A tryptophan, in a helical patch rich in lysine and arginine, is the most distinctive residue of this site on bacterial ribosomal RNA small subunit methyltransferase G. All structures here are models, and every effect on binding is predicted from them rather than measured.

Target: MKESIEEILYKGANEINVSLTLKEIELFKTYLMELKRWGSKTNITAIHDDLEIVIKHFIDSLSPLKYIPQDSSLLDIGSGGGFPGIPLKIANPSLDVTLLDSTLKKVNFQKHIIRLLRLNNIKALHGRAEDKDVHGKIGSTFDVVISRAFSGLGGFLSIGEPYLKRDGLLIAMRGREAKRELTDNEETLIHLRLAVVDIVEFYLPYLSEKRSLIVFSRQSS

Starting minibinder: MTPKEMLEVIYFIALRIDTTAETVLELIEAGAPKEDVIELVDVIEELSDSLDEAIKKLKRRLKQ

This is the structural model for those sequences.
């Protein structure tokens, strides 16, 4: 007997200590349908199987939720098909989310999903986070700066740090190499005056793929 | 696929066209490169083709 998408969403989220409401599950189902319908033509995501999308995109995106306070402003750099920013917004509607991506078609898809799901206090912006005109367009700093998209931790830290409020958190969503990446980027952490607050390693439900979260704050000085 | 489900597909395609057109207007107002504008206009063209096919399918189903 095979589990429904609803059961997988509910149980998978619970395994990472996130309790989704029925309304939130319906939003994720609509999002899943749109990802499948448009993903192959627009390269929004390489993943087209229902279980893999739910686990590798939706559940994975919810893993940092415990670090994100109510009413936080959040910047998602390199948000792609909306990950992790849109799932986090679904699970915590109080967030004020800015999605940023350099790929125009991905930003357009994010705008479509925001409108389709009728999400408030979330916007999608086109640009590269390191560009001065993008800094000017955004014009603010954030309680949380998060990314899943960076190939290297150092790049994320350098690009993300200027967007971070004094008391904010930088959250890097990584795979199995997180501790090596920290060691390799020790000089960058010192230069940017960032401290590691937490390292969480876990396995994604159902698929048993290893994931890591690395949470950074500004050093006190 | 039920007629209601077919209509929902049409609705979602139409919504995507509308959102894409709004993005194109924003790009033009911002003075974005012509290549960016053309990229999204091409998306509108593809969606228009998809919309036409979806409408034709629903009309055939309703005539049965």
């Amino acid at each position: 007997m095979k589990e429904s998408i609803e059961e997988i969403l509910y149980k998978g989220a619970n395994e990472i200590n996130v309790s989704l409401t029925l309304k939130e599950i319906e939003l994720f189902k609509t999002y899943l349908m749109e990802l499948k319908r448009w993903g192959s033509k627009t390269n929004i995501t390489a993943i087209h199987d229902d279980l893999e999308i739910v686990i590798k995109h939706f559940i994975d995106s919810l893993s940092p939720l415990k670090y994100i306070p109510q009413d936080s402003s959040l910047l998602d750099i390199g948000s792609g098909g909306g990950f992790p920013g849109i799932p986090l917004k679904i699970a915590n509607p109080s967030l004020d989310v800015t999605l940023l991506d350099s790929t125009l078609k991905k930003v357009n898809f994010q705008k479509h999903i925001i409108r389709l799901l009728r999400l408030n206090n979330i916007k999608a912006l086109h640009g590269r986070a390191e560009d001065k005109d993008v800094h000017g367009k955004i014009g603010s700093t954030f309680d949380v700066v998060i990314s899943r998209a960076f190939s290297g931790l150092g790049g994320f830290l350098s690009i993300g740090e200027p967007y971070l409020k004094r008391d904010g958190l930088l959250i890097a969503m990584r795979g199995r190499e997180a501790k090596r990446e920290l060691t390799d980027n020790e000089e960058t952490l010192i230069h940017l005056r960032l401290a590691v607050v937490d390292i969480v390693e876990f396995y994604l439900p159902y698929l048993s793929e290893k994931r890591s979260l690395i949470v950074f704050s500004r050093q006190s000085s | 696929m039920t007629p209601k489900e077919m209509l929902e597909v049409i609705y979602f395609i139409a919504l995507r066209i509308d959102t894409t057109a709004e993005t194109v207007l924003e790009l033009i107002e911002a003075g974005a490169p012509k290549e960016d504008v053309i990229e999204l206009v091409d998306v509108i063209e593809e969606l228009s083709d998809s919309l036409d096919e979806a409408i034709k399918k629903l009309k055939r189903r309703l005539k049965q």

Each design alters the parent sequence, the best one so far. Replacements are always in the binder.

## Design 1

In the binder's first helix, p.Arg16Leu removes an arginine lying against target His112, and p.Glu22Asp shortens a salt-bridge partner of target Arg115. Predicted affinity is much higher, and both replacements are carried forward. Leu16 adds a contact with target Trp38, while Asp22 has no steady partner. Removing a positive charge from these aromatic surroundings may be what helps.

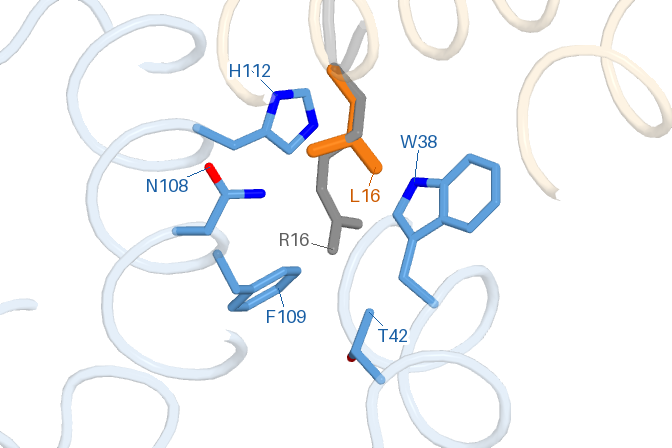
p.Arg16Leu near target Trp38 and His112, with the old side chain gray, the new one orange and the target blue. These views use one predicted model apiece and draw its polar contacts as dashes; the description keeps to bonds found in a majority of the models.

## Design 2

Next, p.Thr23Trp and p.Glu26Tyr replace a hydrogen bond donor to target Asn108 and a salt-bridge partner of target Lys111. This design is expected to be a far weaker binder. It has no reliable docked position, perhaps because two bulky rings displace two polar links.

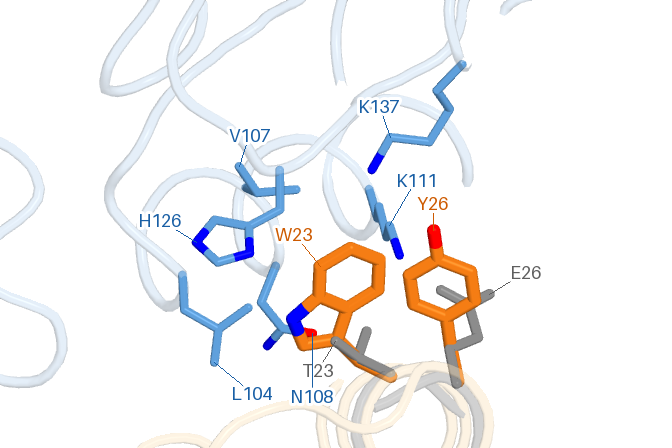
p.Thr23Trp and p.Glu26Tyr overlaid on the parent's pose, near target Asn108 and Lys111.

## Design 3

Two leucines, one from each binder helix, rest on target Leu104; p.Leu27Phe enlarges one and p.Leu40Ala trims the other. The pair is predicted to bind much worse. Phe27 keeps the contact, but Ala40 hardly reaches, and the binder shifts. The leucines probably fit this hydrophobic spot better.

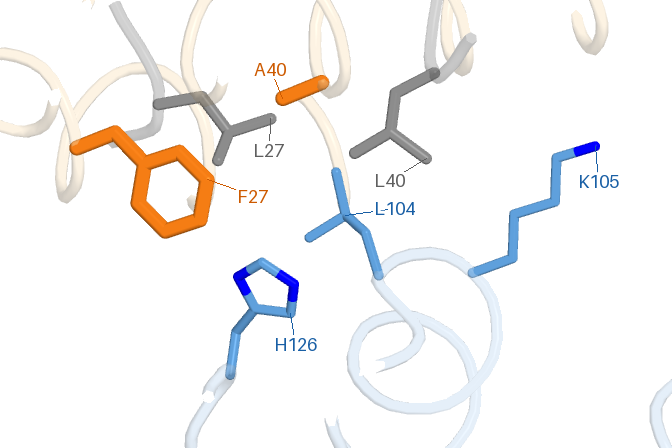
p.Leu27Phe and p.Leu40Ala around target Leu104.

## Design 4

Here p.Asp18Gly and p.Glu26Met remove salt bridges to target Arg115 and Lys111, while p.Glu46Tyr changes a second-helix residue with no steady contact. Predicted affinity is far lower, and the model finds no convincing placement. Lost charge pairing could be responsible, as could glycine's tendency to loosen helices.

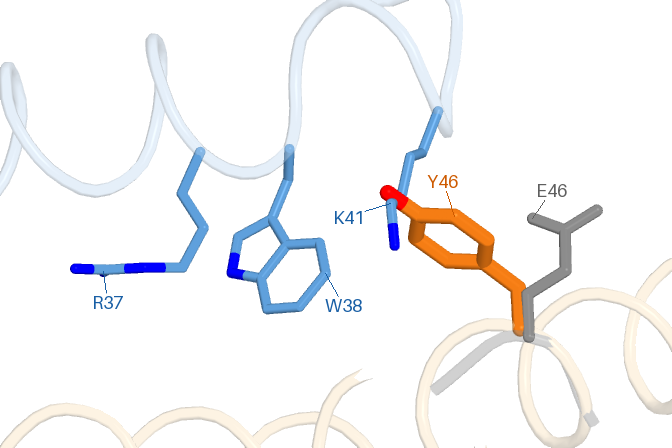
p.Glu46Tyr overlaid on the parent's pose, near target Arg37, Trp38 and Lys41.

## Design 5

On the second helix, p.Glu39Lys reverses a charge beside target Lys105, and p.Ser50Arg replaces a serine hydrogen-bonded to target Lys41. The design is predicted to bind much more weakly. Its placement is uncertain, but positive charges facing two lysines plausibly cause repulsion.

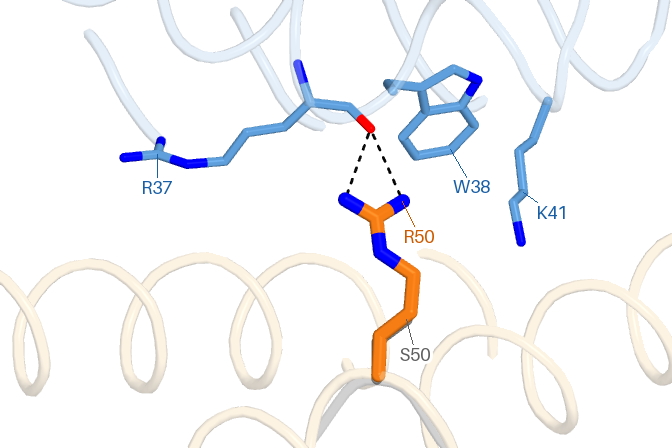
p.Ser50Arg with target Arg37, Trp38 and Lys41.

## Design 6

Binder Phe12 touches target Thr30, Met33, Glu34 and Leu116; Leu16 touches target Trp38 and His112; and Asp18 pairs with target Arg115. With p.Phe12Met, p.Leu16Asn and p.Asp18Glu, predicted affinity is essentially unchanged, so the parent sequence stays. Met12 keeps Glu34 and Leu116, Asn16 keeps only His112, and Glu18 preserves the salt bridge. The lost packing is either inexpensive or offset elsewhere.

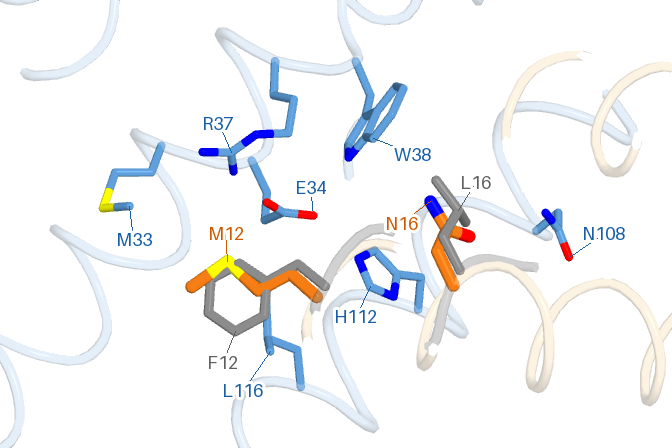
p.Phe12Met and p.Leu16Asn near target Glu34, Trp38, His112 and Leu116.

## Design 7

Now p.Phe12Asn removes the ring spanning target Thr30, Met33, Glu34 and Leu116, while p.Leu16Phe enlarges the residue against target Trp38 and His112. This design is expected to be a much stronger binder and becomes the parent sequence. Asn12 retains only Leu116, but Phe16 keeps both partners and adds target Phe109. Filling this aromatic cluster likely helps, although neither replacement is tested alone.

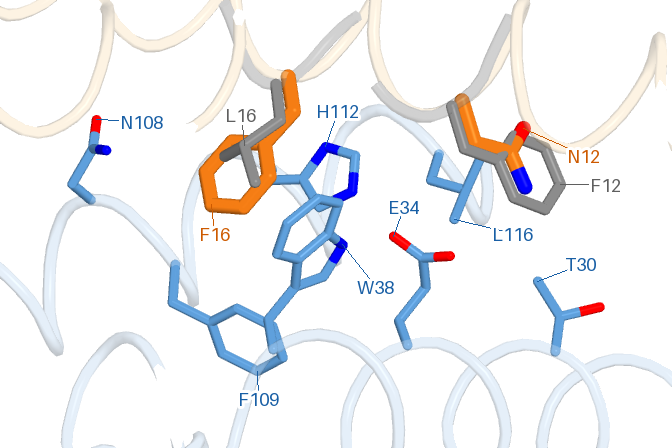
p.Phe12Asn and p.Leu16Phe near target Trp38, Phe109, His112 and Leu116.

## Design 8

With p.Phe16Leu, the ring among target Trp38, Phe109 and His112 goes; p.Thr19Glu replaces a threonine that touches target Lys111 and hydrogen-bonds to target Arg115. The result is far inferior by the score, with no dependable binding pose. A complementary charge may not make up for losing the ring and threonine's compact fit.

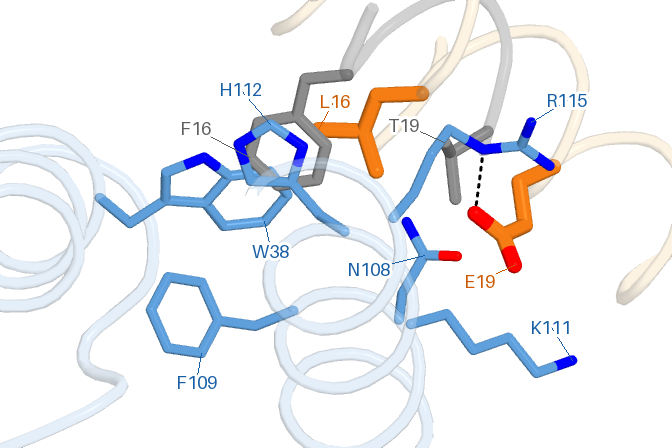
p.Phe16Leu and p.Thr19Glu near target Trp38, Phe109, Lys111 and Arg115.

## Design 9

Again p.Phe16Leu takes the ring from the target's aromatic cluster, now alongside p.Leu40His, where leucine meets target Leu104 and Asn108. Predicted affinity is much lower, and docking is unresolved. Leu16 worked alongside Phe12 earlier, so the cost may come from lacking both rings, or from polar histidine facing a hydrophobic surface.

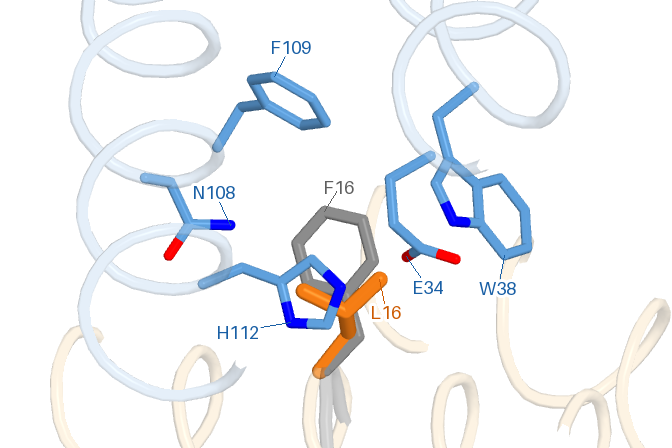
p.Phe16Leu overlaid on the parent's pose, near target Trp38, Phe109 and His112.

## Design 10

Binder Leu15 lies against target Arg115 and Leu116, and Glu39 against target Lys105. The combination of p.Leu15Lys and p.Glu39Tyr is predicted to bind far worse. Tyr39 still touches Lys105. Lys15 makes a backbone hydrogen bond with Arg115 but loses Leu116 and approaches target Arg118, suggesting both poorer packing and charge repulsion.

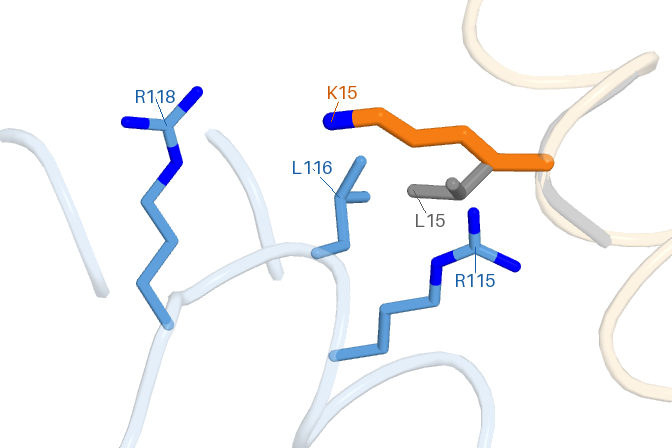
p.Leu15Lys with target Arg115, Leu116 and Arg118.

## Design 11

Here p.Glu39Asp shortens the side chain touching target Lys105, and p.Leu40Tyr enlarges the one on target Leu104 and Asn108. A much weaker binder is expected. Tyr40 hydrogen-bonds to the backbone of target Leu104 and Lys105, but binder Asp39 and Asp36 lose their contacts. Tyrosine may gain its bonds at its neighbors' expense.

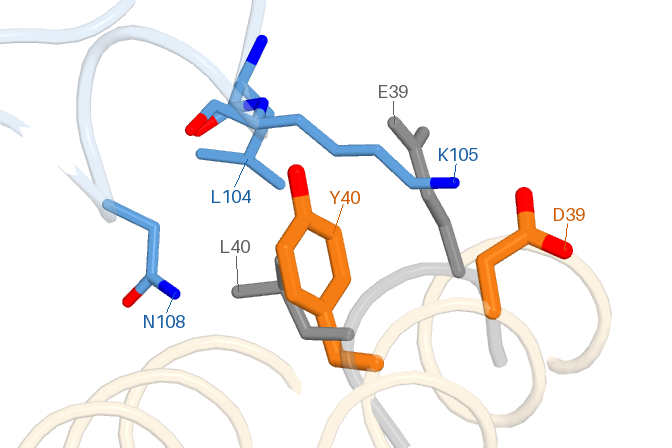
p.Leu40Tyr and p.Glu39Asp near target Leu104, Lys105 and Asn108.

## Design 12

Three leucines change: p.Leu15Met by target Arg115 and Leu116, p.Leu27Ile by target Leu104, and p.Leu40Phe by target Leu104 and Asn108. The design is predicted to bind more weakly. Met15 keeps its partners and Phe40 adds target Lys105, but Ile27 only grazes Leu104 and binder Asp36 leaves it. Shape probably matters here as well as hydrophobicity.

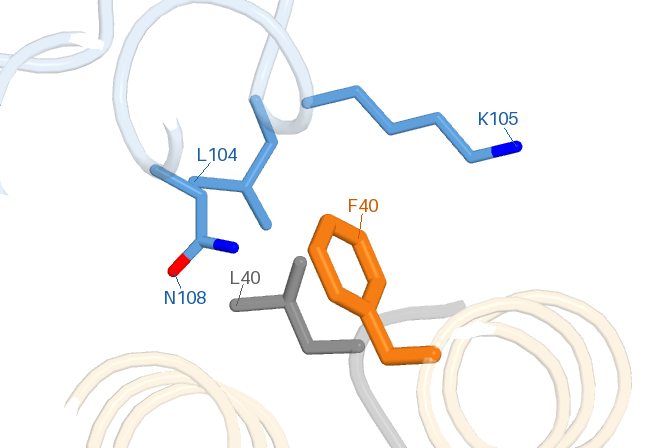
p.Leu40Phe with target Leu104, Lys105 and Asn108.

## Design 13

Both p.Phe16Tyr and p.Leu47Phe alter residues touching target Trp38, the first also meeting target Phe109 and His112. This design is inferior by the score. Tyr16 keeps all those partners, and Phe47 adds target Lys41 and Thr42. The contacts do not explain the loss, though burying a hydroxyl can be costly.

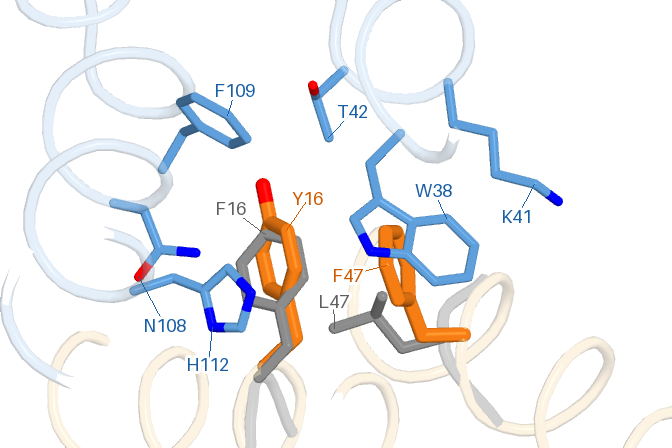
p.Phe16Tyr and p.Leu47Phe around target Trp38, Thr42 and Phe109.

## Design 14

Next, p.Leu15Ile reshapes the residue on target Arg115 and Leu116, and p.Glu26Tyr removes the acid paired with target Lys111. Predicted affinity is lower. Ile15 no longer reaches Leu116, and Tyr26 finds no lasting partner. Either loss could account for the decline.

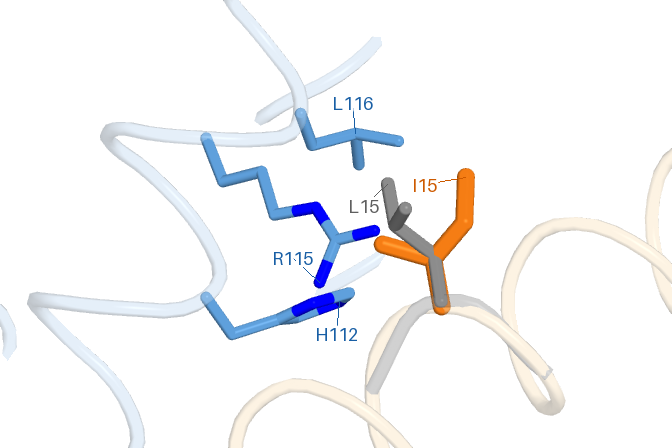
p.Leu15Ile with target His112, Arg115 and Leu116.

## Design 15

Here p.Ala21Lys changes a position without steady target contact, p.Val43Phe enlarges a residue on target Lys105, and p.Ser50Ala replaces a serine that touches target Trp38 and hydrogen-bonds to target Lys41. The design is predicted to bind more tightly, and all three are kept.

Phe43 adds target Thr42, Ala50 retains only Trp38, and Lys21 has no steady partner. Binder Glu46 gains a salt bridge to target Lys105, and Phe16 reaches target Asn108. Fuller packing may explain the gain, but the replacements share the credit.

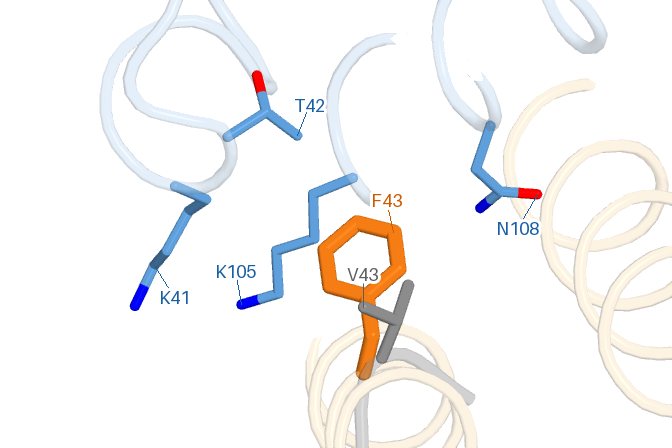
p.Val43Phe with target Lys41, Thr42, Lys105 and Asn108.

## What the predictions favor

Design 15 is the best overall and is expected to be a far stronger binder than the start. It carries p.Phe12Asn, p.Arg16Phe, p.Ala21Lys, p.Glu22Asp, p.Val43Phe and p.Ser50Ala.

Final sequence: MTPKEMLEVIYNIALFIDTTKDTVLELIEAGAPKEDVIELVDFIEELSDALDEAIKKLKRRLKQ

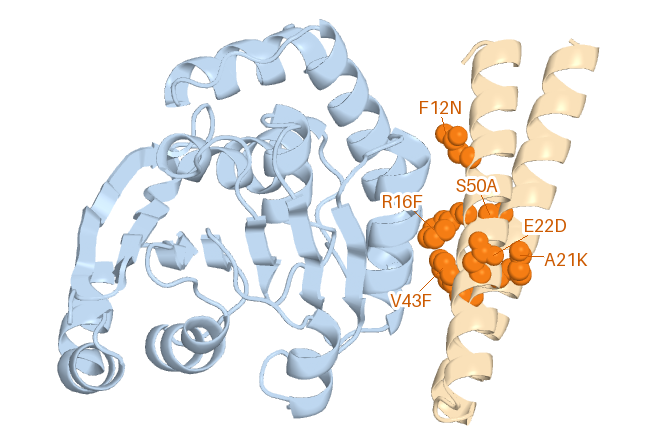
The final complex, with the target pale blue, the binder pale orange and side chains differing from the start as orange spheres.

The predictions favor a hydrophobic center: binder Phe16 among target Trp38, Phe109 and His112, with Leu47 and Ala50 also on Trp38, and Phe43 across target Thr42 and Lys105. Leucine suits binder position 15, against target Leu116, and positions 27 and 40, against target Leu104.

Around this center, they favor binder threonines at 19, 20 and 23, hydrogen-bonding to target Arg115 and Asn108, and acids at 18, 26, 39 and 46, facing target Arg115, Lys111 and Lys105.

Because replacements always come in groups, individual preferences remain inferences. The patterns to avoid are positive charges facing the target's basic residues, loss of Glu26, and smaller, more polar or aromatic side chains in place of Leu40.